Substitutions in an antibody Fv against an SCP2 sterol-binding domain

The starting design was an antibody Fv modelled against a largely helical face of the SCP2 sterol-binding domain-containing protein from an Acidimicrobiia bacterium. Every structure and outcome here was computed, and none was measured.

Target sequence: MAVQFLSQEYVAAAQEALDGHAGFQGAIADKELALQFKVTEMPDGGDLAYYVNIADGAAAVGLGELEGSDVTVTNSYDTAVGISKGDLNTQMAFMTGKLKVSGEMAKLMLNIAAITELTNAMSGIETEY

Starting design: VH: EVQLVESGGGLVQPGGSLRLSCAASGFDVEKSDAHWVRQAPGKGLEWVGLILITREYKIYDPKFQDRATISADNSKNTAYLQMNSLRAEDTAVYYCARISPIENSYWGQGTLVTVSS VL: DIQMTQSPSSLSASVGDRVTITCRASRDGENDDNWYQQKPGKAPKVLIYYTDNLAEGVPSRFSGSGSGTDYTLTISSLQPEDFATYYCLQQLFLITTFGQGTKVEIK

Backbone model:
């Protein structure tokens, strides 16, 4: 059953996907990263924020802004859809500025395995656009 | 037509520093990525870090984060690698490169740095 | 830590043989695997970018394939000048990870 991209249901599906993903759970066991996502130019106008907070061997996914995030990833809704569908290469989005990463880059680097597994887990979510 | 030329290698004592240059032609360093990659004798390729000037990123492998600085001088179309607190295991050929995931990549010929007493 | 595992680490083959080198990535990629050739004392040279695109000036005997975590470089008819070490690589936020290399020796 597909969920609407970036909806409450999508966030719930993301939480379930991460909790059930052995590779991701293994990658976060001794890691801490407060990862903030900001999506601009939503179809209904305005912006949307969601987060993945990795701490204490677990990850929490929620809508809204974290207090004191380590790393922020910012892109437009269209960019997020393009990346999620596989229509837009993430590295090219980063290189051209369609996807921006700010904050504690050294901490991001220490958690790159977790980011990789997060992407793997999220790709399995049946998503409607 | 794209060329990258490294320079600044040589013999350095342990605890010392290196400052390498990567002179570019056929493209503007300011508008592109510049990576530093090294290769110890008989070993594989090891990524050191990158600079992406137009997006204001400098990103390093964690093992170099506290002693490496990558920078660029756009007026000279040149990128730089500074590394401090050198050890014998930093002995390597150092390459600069423009590395793309979806199009051609370009590498310099490398400059050898030897760290020895 | 993105991990790239190449197989085999070395091989010996005769001129004219078909050679296959595999690379397994720790992430389900965006088909952005690249292959490089490096001859002794020389800088790496890109052969294949974006899984199956042949770089400029590279002979058509080289080809790439794969998806997800598994990628392959193929040399359809090995030539004497193909004696080299071959590396796969991938990027995430331009952070670059190389495979450990595959040394190809000509009998």
């Amino acid at each position: 059953m597909a969920v609407q991209f970036l909806s409450q249901e999508y966030v719930a599906a993301a939480q379930e996907a991460l909790d059930g993903h052995a590779g991701f759970q293994g990658a976060i066991a001794d890691k801490e990263l407060a990862l903030q996502f900001k999506v601009t130019e939503m179809p209904d106008g305005g912006d949307l924020a969601y987060y993945v907070n990795i701490a204490d061997g677990a990850a929490a996914v929620g809508l809204g802004e974290l207090e004191g995030s380590d790393v922020t990833v910012t892109n437009s809704y269209d960019t997020a859809v393009g990346i999620s569908k596989g229509d837009l290469n993430t590295q090219m989005a980063f290189m051209t500025g369609k996807l921006k990463v700010s904050g504690e880059m050294a901490k991001l680097m220490l958690n790159i395995a977790a980011i990789t597994e997060l992407t793997n887990a999220m790709s399995g979510i049946e998503t409607e656009y | 037509e794209v060329q990258l030329v490294e320079s600044g290698g040589g013999l350095v004592q342990p605890g010392g520093s290196l400052r390498l240059s990567c002179a570019a032609s056929g493209f503007d360093v300011e508008k592109s990525d510049a990576h530093w990659v090294r290769q110890a004798p008989g070993k594989g390729l090891e990524w050191v870090g990158l600079i992406l000037i137009t997006r204001e990123y400098k990103i390093y492998d964690p093992k170099f984060q506290d002693r490496a600085t990558i920078s660029a001088d756009n007026s000279k179309n040149t990128a730089y690698l500074q590394m401090n607190s050198l050890r014998a295991e930093d002995t390597a050929v150092y390459y600069c490169a423009r590395i793309s995931p979806i199009e051609n990549s370009y590498w310099g010929q490398g400059t050898l740095v030897t760290v020895s007493s | 830590d993105i991990q790239m595992t190449q197989s085999p680490s070395s091989l010996s083959a005769s001129v004219g043989d078909r050679v296959t080198i595999t690379c397994r990535a720790s992430r389900d990629g965006e088909n952005d695997d690249n292959w490089y050739q490096q001859k002794p004392g020389k800088a790496p040279k890109v052969l294949i970018y974006y899984t199956d695109n042949l770089a400029e000036g590279v002979p058509s005997r080289f080809s790439g394939s794969g998806s997800g975590t598994d990628y392959t470089l193929t040399i359809s008819s090995l030539q004497p000048e193909d004696f080299a070490t071959y590396y796969c690589l991938q990027q995430l936020f331009l952070i670059t990870t190389f495979g450990q290399g595959t040394k190809v020796e000509i009998k």

Binder residues carry H: (heavy chain) or L: (light chain), target residues have no prefix, and numbering is sequential along each chain.

CDR-L3 lay across Gln91 and a hydrophobic patch that included Phe94, Met95, Met109 and Ile112. CDR-H2 met Phe94, Met105 and Met109, while CDR-H3 reached Asn89, Gln91 and Met92. CDR-L1 supplied hydrogen bonds to Thr90 and Asn120. Each candidate was compared with the parent sequence, meaning the best design at that point.

1. H:Ile59Leu changed a CDR-H2 residue that rested against Met105 and Met109. With this substitution, the Fv was predicted to bind worse, and the parent sequence was kept. Leucine reached Met105 but not Met109, and the backbone hydrogen bond from L:Gln91 to the target's Gln91 disappeared. Moving the side chain's branch point probably spoiled its fit against the methionines.

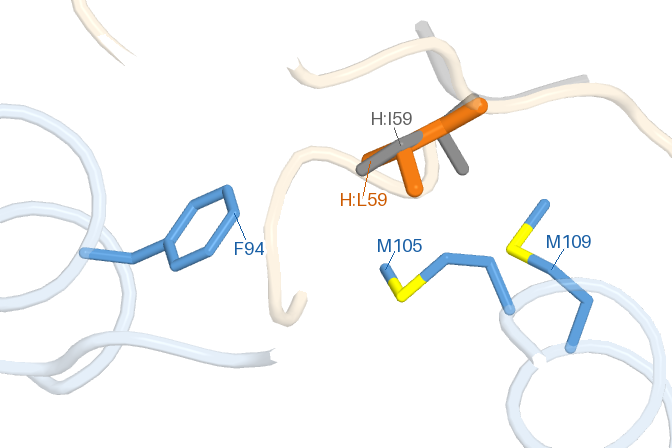
H:Ile59Leu beside Phe94, Met105 and Met109, with the old side chain gray, the new one orange and target residues blue. The close-ups each come from a single predicted structure, whose polar contacts are dashed; some don't hold up in repeat predictions, and the text doesn't count them.

2. L:Leu92Arg and L:Phe93Arg altered CDR-L3, where the leucine touched Ile112 and the phenylalanine met Thr90, Phe94, Leu99 and Val101 while its backbone bonded to Gln91. The pair was computed to be a strongly affinity-reducing change and was dropped. No reliable binding arrangement emerged. Burying two positive charges against a mostly nonpolar surface was probably costly, though neither substitution was tested alone.

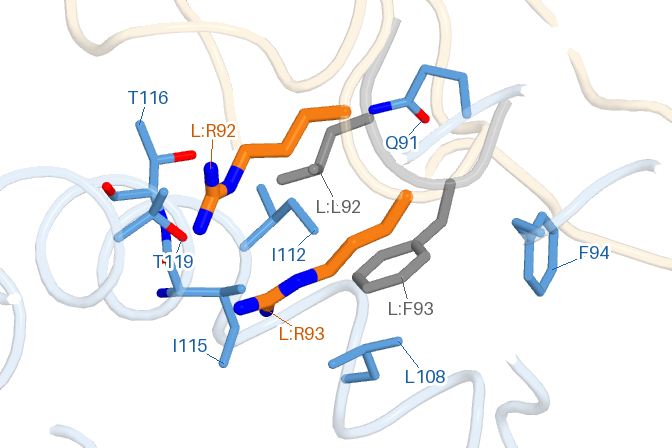
L:Leu92Arg and L:Phe93Arg overlaid on the parent pose, near Gln91, Phe94, Leu108 and Ile112.

3. H:Arg55Glu replaced a CDR-H2 residue that hydrogen-bonded to the Thr96 backbone and touched Gly97, while L:Ile95Ala shortened a CDR-L3 side chain lying against Met109 and Ile112. This candidate fell far short of the parent sequence in predicted binding and could not be placed with confidence. Glutamate cannot donate arginine's hydrogen bonds, and alanine covers less hydrophobic surface, so either or both could have been responsible.

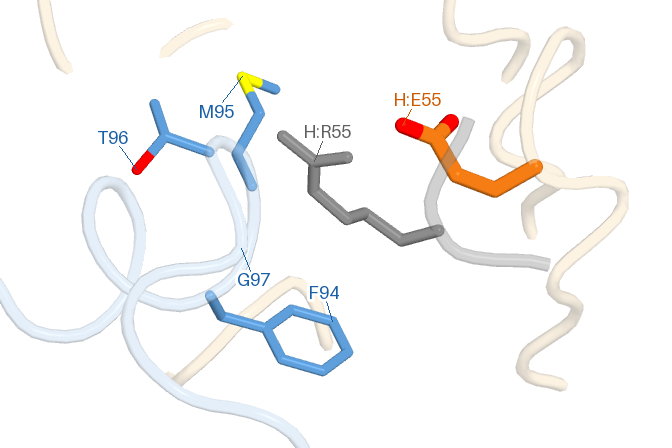
H:Arg55Glu overlaid on the parent pose, near Phe94, Met95, Thr96 and Gly97.

4. H:Asp33Glu lengthened a CDR-H1 residue touching Met95, and L:Asp28Phe changed a CDR-L1 residue that contacted Asn120 and bonded to it through the backbone. Together they produced essentially unaltered predicted binding, and neither was kept. The glutamate only grazed Met95, while phenylalanine preserved the Asn120 interactions, consistent with a backbone bond needing no particular side chain. L:Arg27 gained a salt bridge to Glu117 and L:Gln91 lost its backbone bond, so gains and losses may have cancelled.

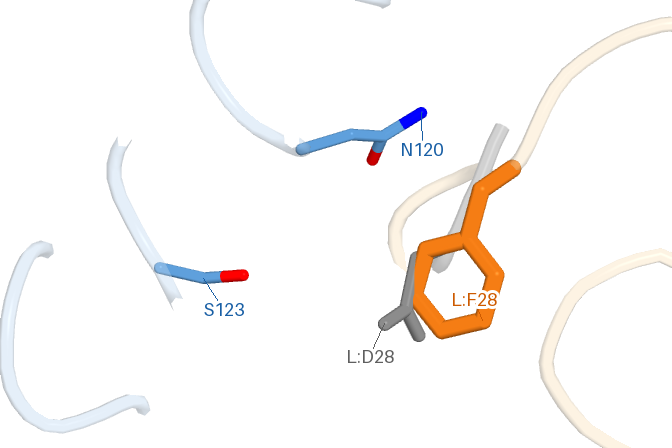
L:Asp28Phe beside Asn120 and Ser123.

5. L:Asp32Asn removed the charge from a CDR-L1 residue that only brushed Asn89 and Gln91. Versus the parent sequence, this candidate was predicted to be a far weaker binder. It gave no dependable pose. The sparse original contacts did not explain so large an effect, although the charge may have helped organize the surrounding loops.

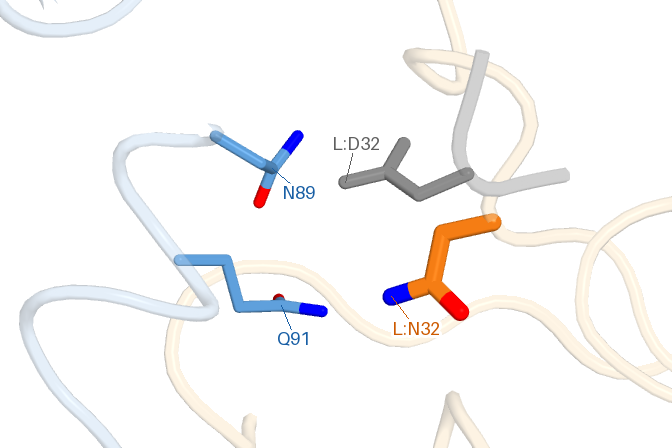
L:Asp32Asn beside Asn89 and Gln91.

6. L:Gln91Phe and L:Leu92Val changed adjacent CDR-L3 residues. The glutamine lay against the target's Gln91 and bonded to it through its backbone, and the leucine touched Ile112. The predicted effect on binding was positive, and this candidate became the parent sequence. Phenylalanine still met Gln91, without the hydrogen bond, and valine kept Ile112. H:Pro101 gained Asn89, L:Arg27 moved from Thr116 to Ala113 and Glu117, and L:Leu94 lost Met95. The aromatic ring and shorter neighbour may have seated the loop better, but their contributions could not be separated.

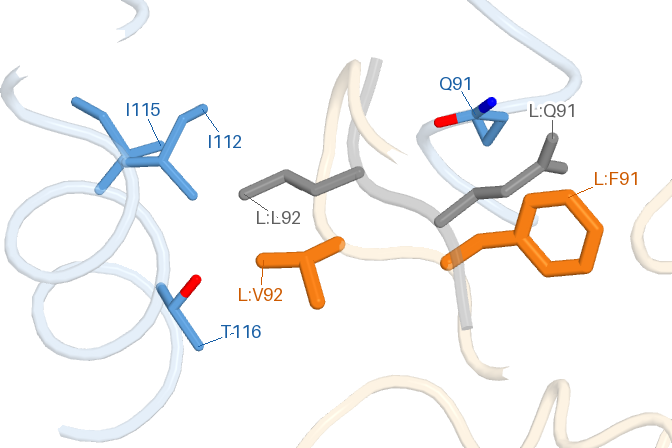
L:Gln91Phe and L:Leu92Val beside Gln91, Ile112, Ile115 and Thr116.

7. L:Val92Pro replaced the new valine, which touched Ile112. With proline there, the Fv was predicted to bind better, and the substitution was carried forward. Proline only skimmed Ile112 and Thr116, but the L:Ile95 backbone gained a hydrogen bond to Gln91. Meanwhile H:Tyr57 lost Met105 and H:Pro101 lost Gln91. Because proline restricts the backbone, the benefit probably came from the shape of CDR-L3 more than from direct contact.

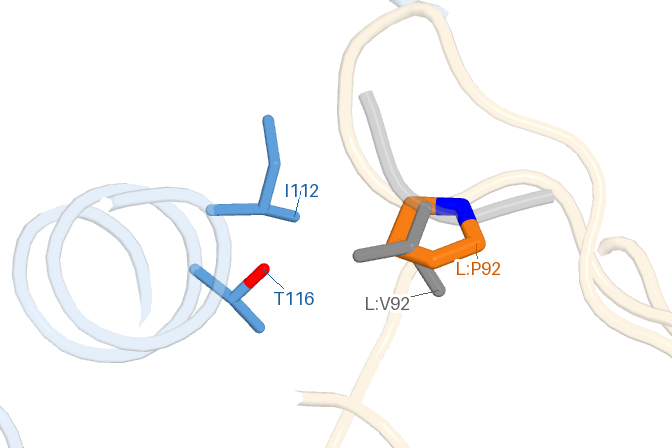
L:Val92Pro beside Ile112 and Thr116.

8. H:Pro101Leu changed a CDR-H3 residue resting on Asn89 and Met92, and L:Leu94Val shortened a CDR-L3 residue touching Phe94. The pair was modelled as an affinity-reducing change and was set aside. The new leucine kept only Met92, while valine touched Phe94 and Met109. L:Ile95 lost its bond to Gln91 and L:Phe93 lost Ile115, suggesting that one or both substitutions had unsettled CDR-L3.

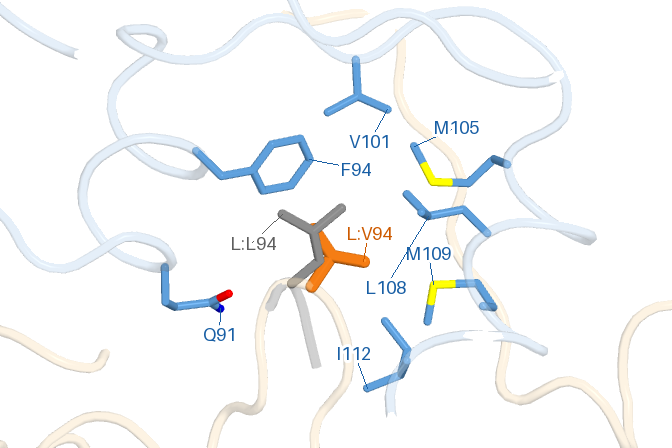
L:Leu94Val among Gln91, Phe94, Met105 and Met109.

9. H:Leu52Arg replaced a CDR-H2 residue nestled against Phe94 and Met95. It was combined with L:Asp32Asn, at an aspartate that now hydrogen-bonded to Asn89. This candidate greatly underperformed the parent sequence in predicted binding, and its placement was uncertain. Arginine probably suited the hydrophobic patch poorly, but L:Asp32Asn alone had been similarly damaging in the starting design.

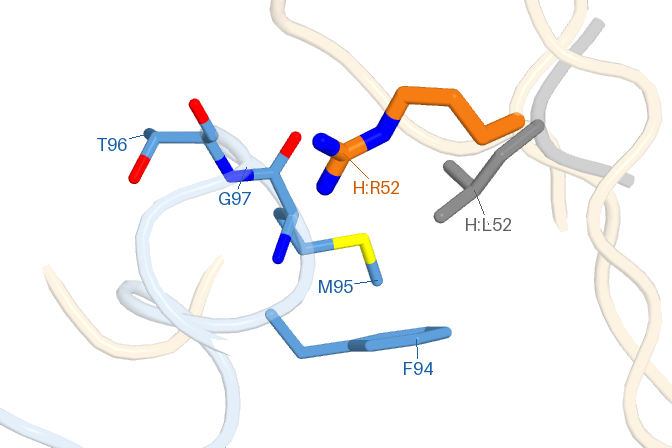
H:Leu52Arg overlaid on the parent pose, near Phe94, Met95, Thr96 and Gly97.

10. H:Pro101Leu and L:Asp32Asn changed the proline touching Asn89 and Met92 and the aspartate bonded to Asn89. They produced weaker predicted binding, and the parent sequence stood. Leucine met Gln91 and Met92, and asparagine kept the bond to Asn89. Farther away, H:Ile59 lost Met105 and L:Asp28 lost its bond to Asn120, while L:Glu30 gained a backbone bond to Asn89. These scattered changes offered no single explanation.

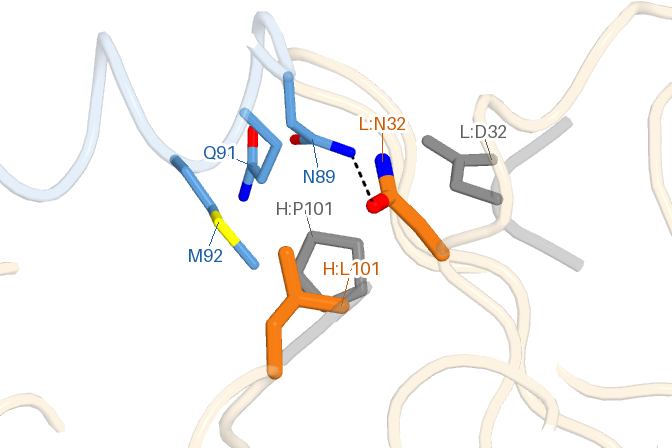
H:Pro101Leu and L:Asp32Asn beside Asn89, Gln91 and Met92.

11. H:Leu52Arg and H:Pro101Leu replaced the leucine on Phe94 and Met95 and the proline on Asn89 and Met92. Against the parent sequence, this candidate was expected to be much the weaker binder. No trustworthy pose was found. Other candidates carrying H:Pro101Leu had suffered less, which suggested that the charge beside Phe94 and Met95 was the larger problem.

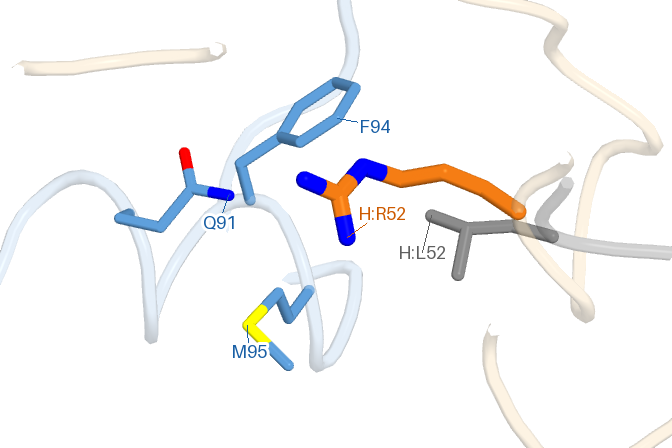
H:Leu52Arg beside Gln91, Phe94 and Met95.

12. H:Leu52Arg and L:Leu94Val changed leucines that both touched Phe94, the first also reaching Met95. The computed effect on binding was strongly negative. The Fv shifted, leaving arginine without a stable target contact and valine just brushing Gln91 and Met109. H:Asp33 lost Met95, H:Arg55 lost Gly97 and H:Pro101 lost Asn89. Arginine was never tested alone here, but large losses with every partner implied that this position needed a nonpolar side chain.

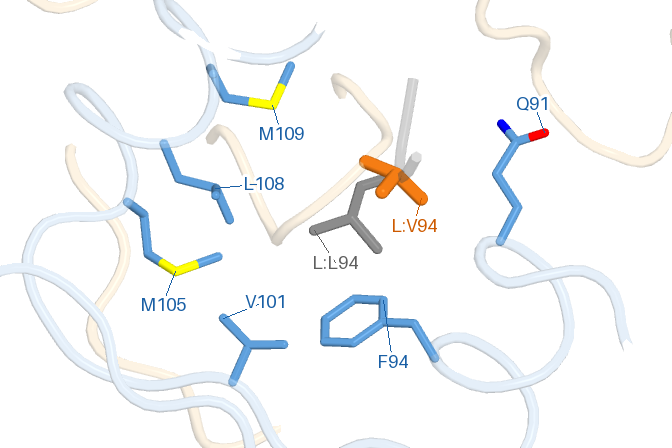
L:Leu94Val near Gln91, Phe94, Val101 and Met109.

13. H:Ile102Asp put an acid in place of a CDR-H3 residue lying against Met92. With this substitution, the Fv was predicted to bind far worse. It adopted a different pose, in which the aspartate made only glancing contact with Leu110. A short, charged side chain was probably a poor partner for methionine, and the isoleucine may have helped fix the original orientation.

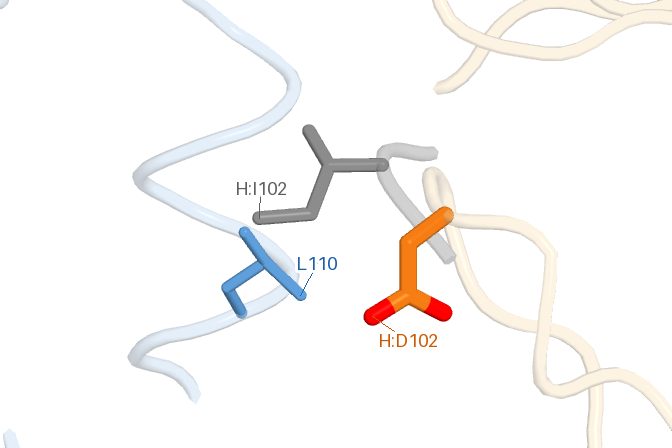
H:Ile102Asp near Leu110, with the parent overlaid on the candidate's pose.

14. L:Asp32Asn was made alone in the current parent sequence, where the aspartate hydrogen-bonded to Asn89. It was predicted to be a strongly affinity-reducing change and was not kept. Asparagine scarcely reached Asn89, H:Pro101 lost that residue, and the backbone bond to Gln91 passed from L:Ile95 to L:Leu94. Since candidate 10 had also fallen behind with the Asn89 bond intact, the carboxylate probably contributed something beyond that bond.

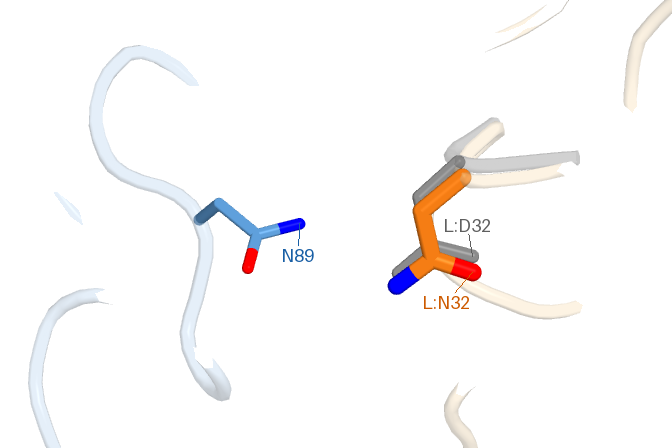
L:Asp32Asn beside Asn89.

The best design was candidate 7, which differed from the start by L:Gln91Phe and L:Leu92Pro. It was predicted to bind far better than the starting design, with a confidently modelled interface.

Final design: VH: EVQLVESGGGLVQPGGSLRLSCAASGFDVEKSDAHWVRQAPGKGLEWVGLILITREYKIYDPKFQDRATISADNSKNTAYLQMNSLRAEDTAVYYCARISPIENSYWGQGTLVTVSS VL: DIQMTQSPSSLSASVGDRVTITCRASRDGENDDNWYQQKPGKAPKVLIYYTDNLAEGVPSRFSGSGSGTDYTLTISSLQPEDFATYYCLQFPFLITTFGQGTKVEIK

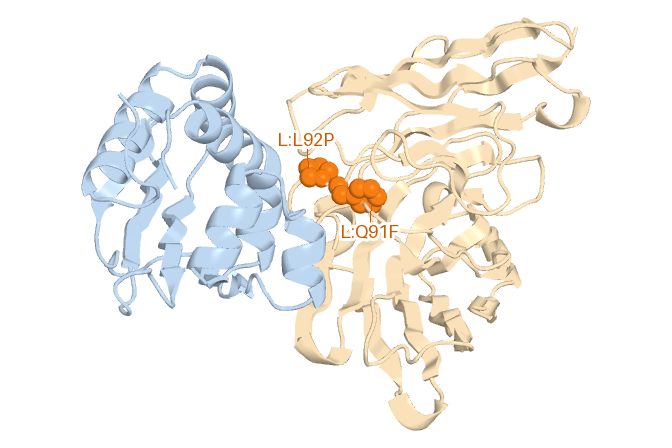
The whole final complex, with the target pale blue, the binder pale orange and the side chains changed by L:Gln91Phe and L:Leu92Pro as orange spheres.

For this target, the predictions favored a hydrophobic, conformationally restricted CDR-L3. L:Phe91 lay against Gln91, L:Pro92 probably shaped the loop, and L:Phe93, L:Leu94 and L:Ile95 covered Phe94, Leu108, Met109, Ile112 and Ile115. On the heavy chain they favored nonpolar side chains of particular shapes: H:Leu52 on Phe94 and Met95, H:Ile59 across Met105 and Met109, and H:Pro101 and H:Ile102 on Met92.

Around that core, the preferred design kept the acidic L:Asp32 by Asn89 and the hydrogen-bond donor H:Arg55 by the target backbone, while H:33 and L:28 tolerated a joint change. The predictions argued against placing charges in the hydrophobic core and against treating conservative swaps as harmless, since both H:Ile59Leu and L:Asp32Asn weakened modelled binding.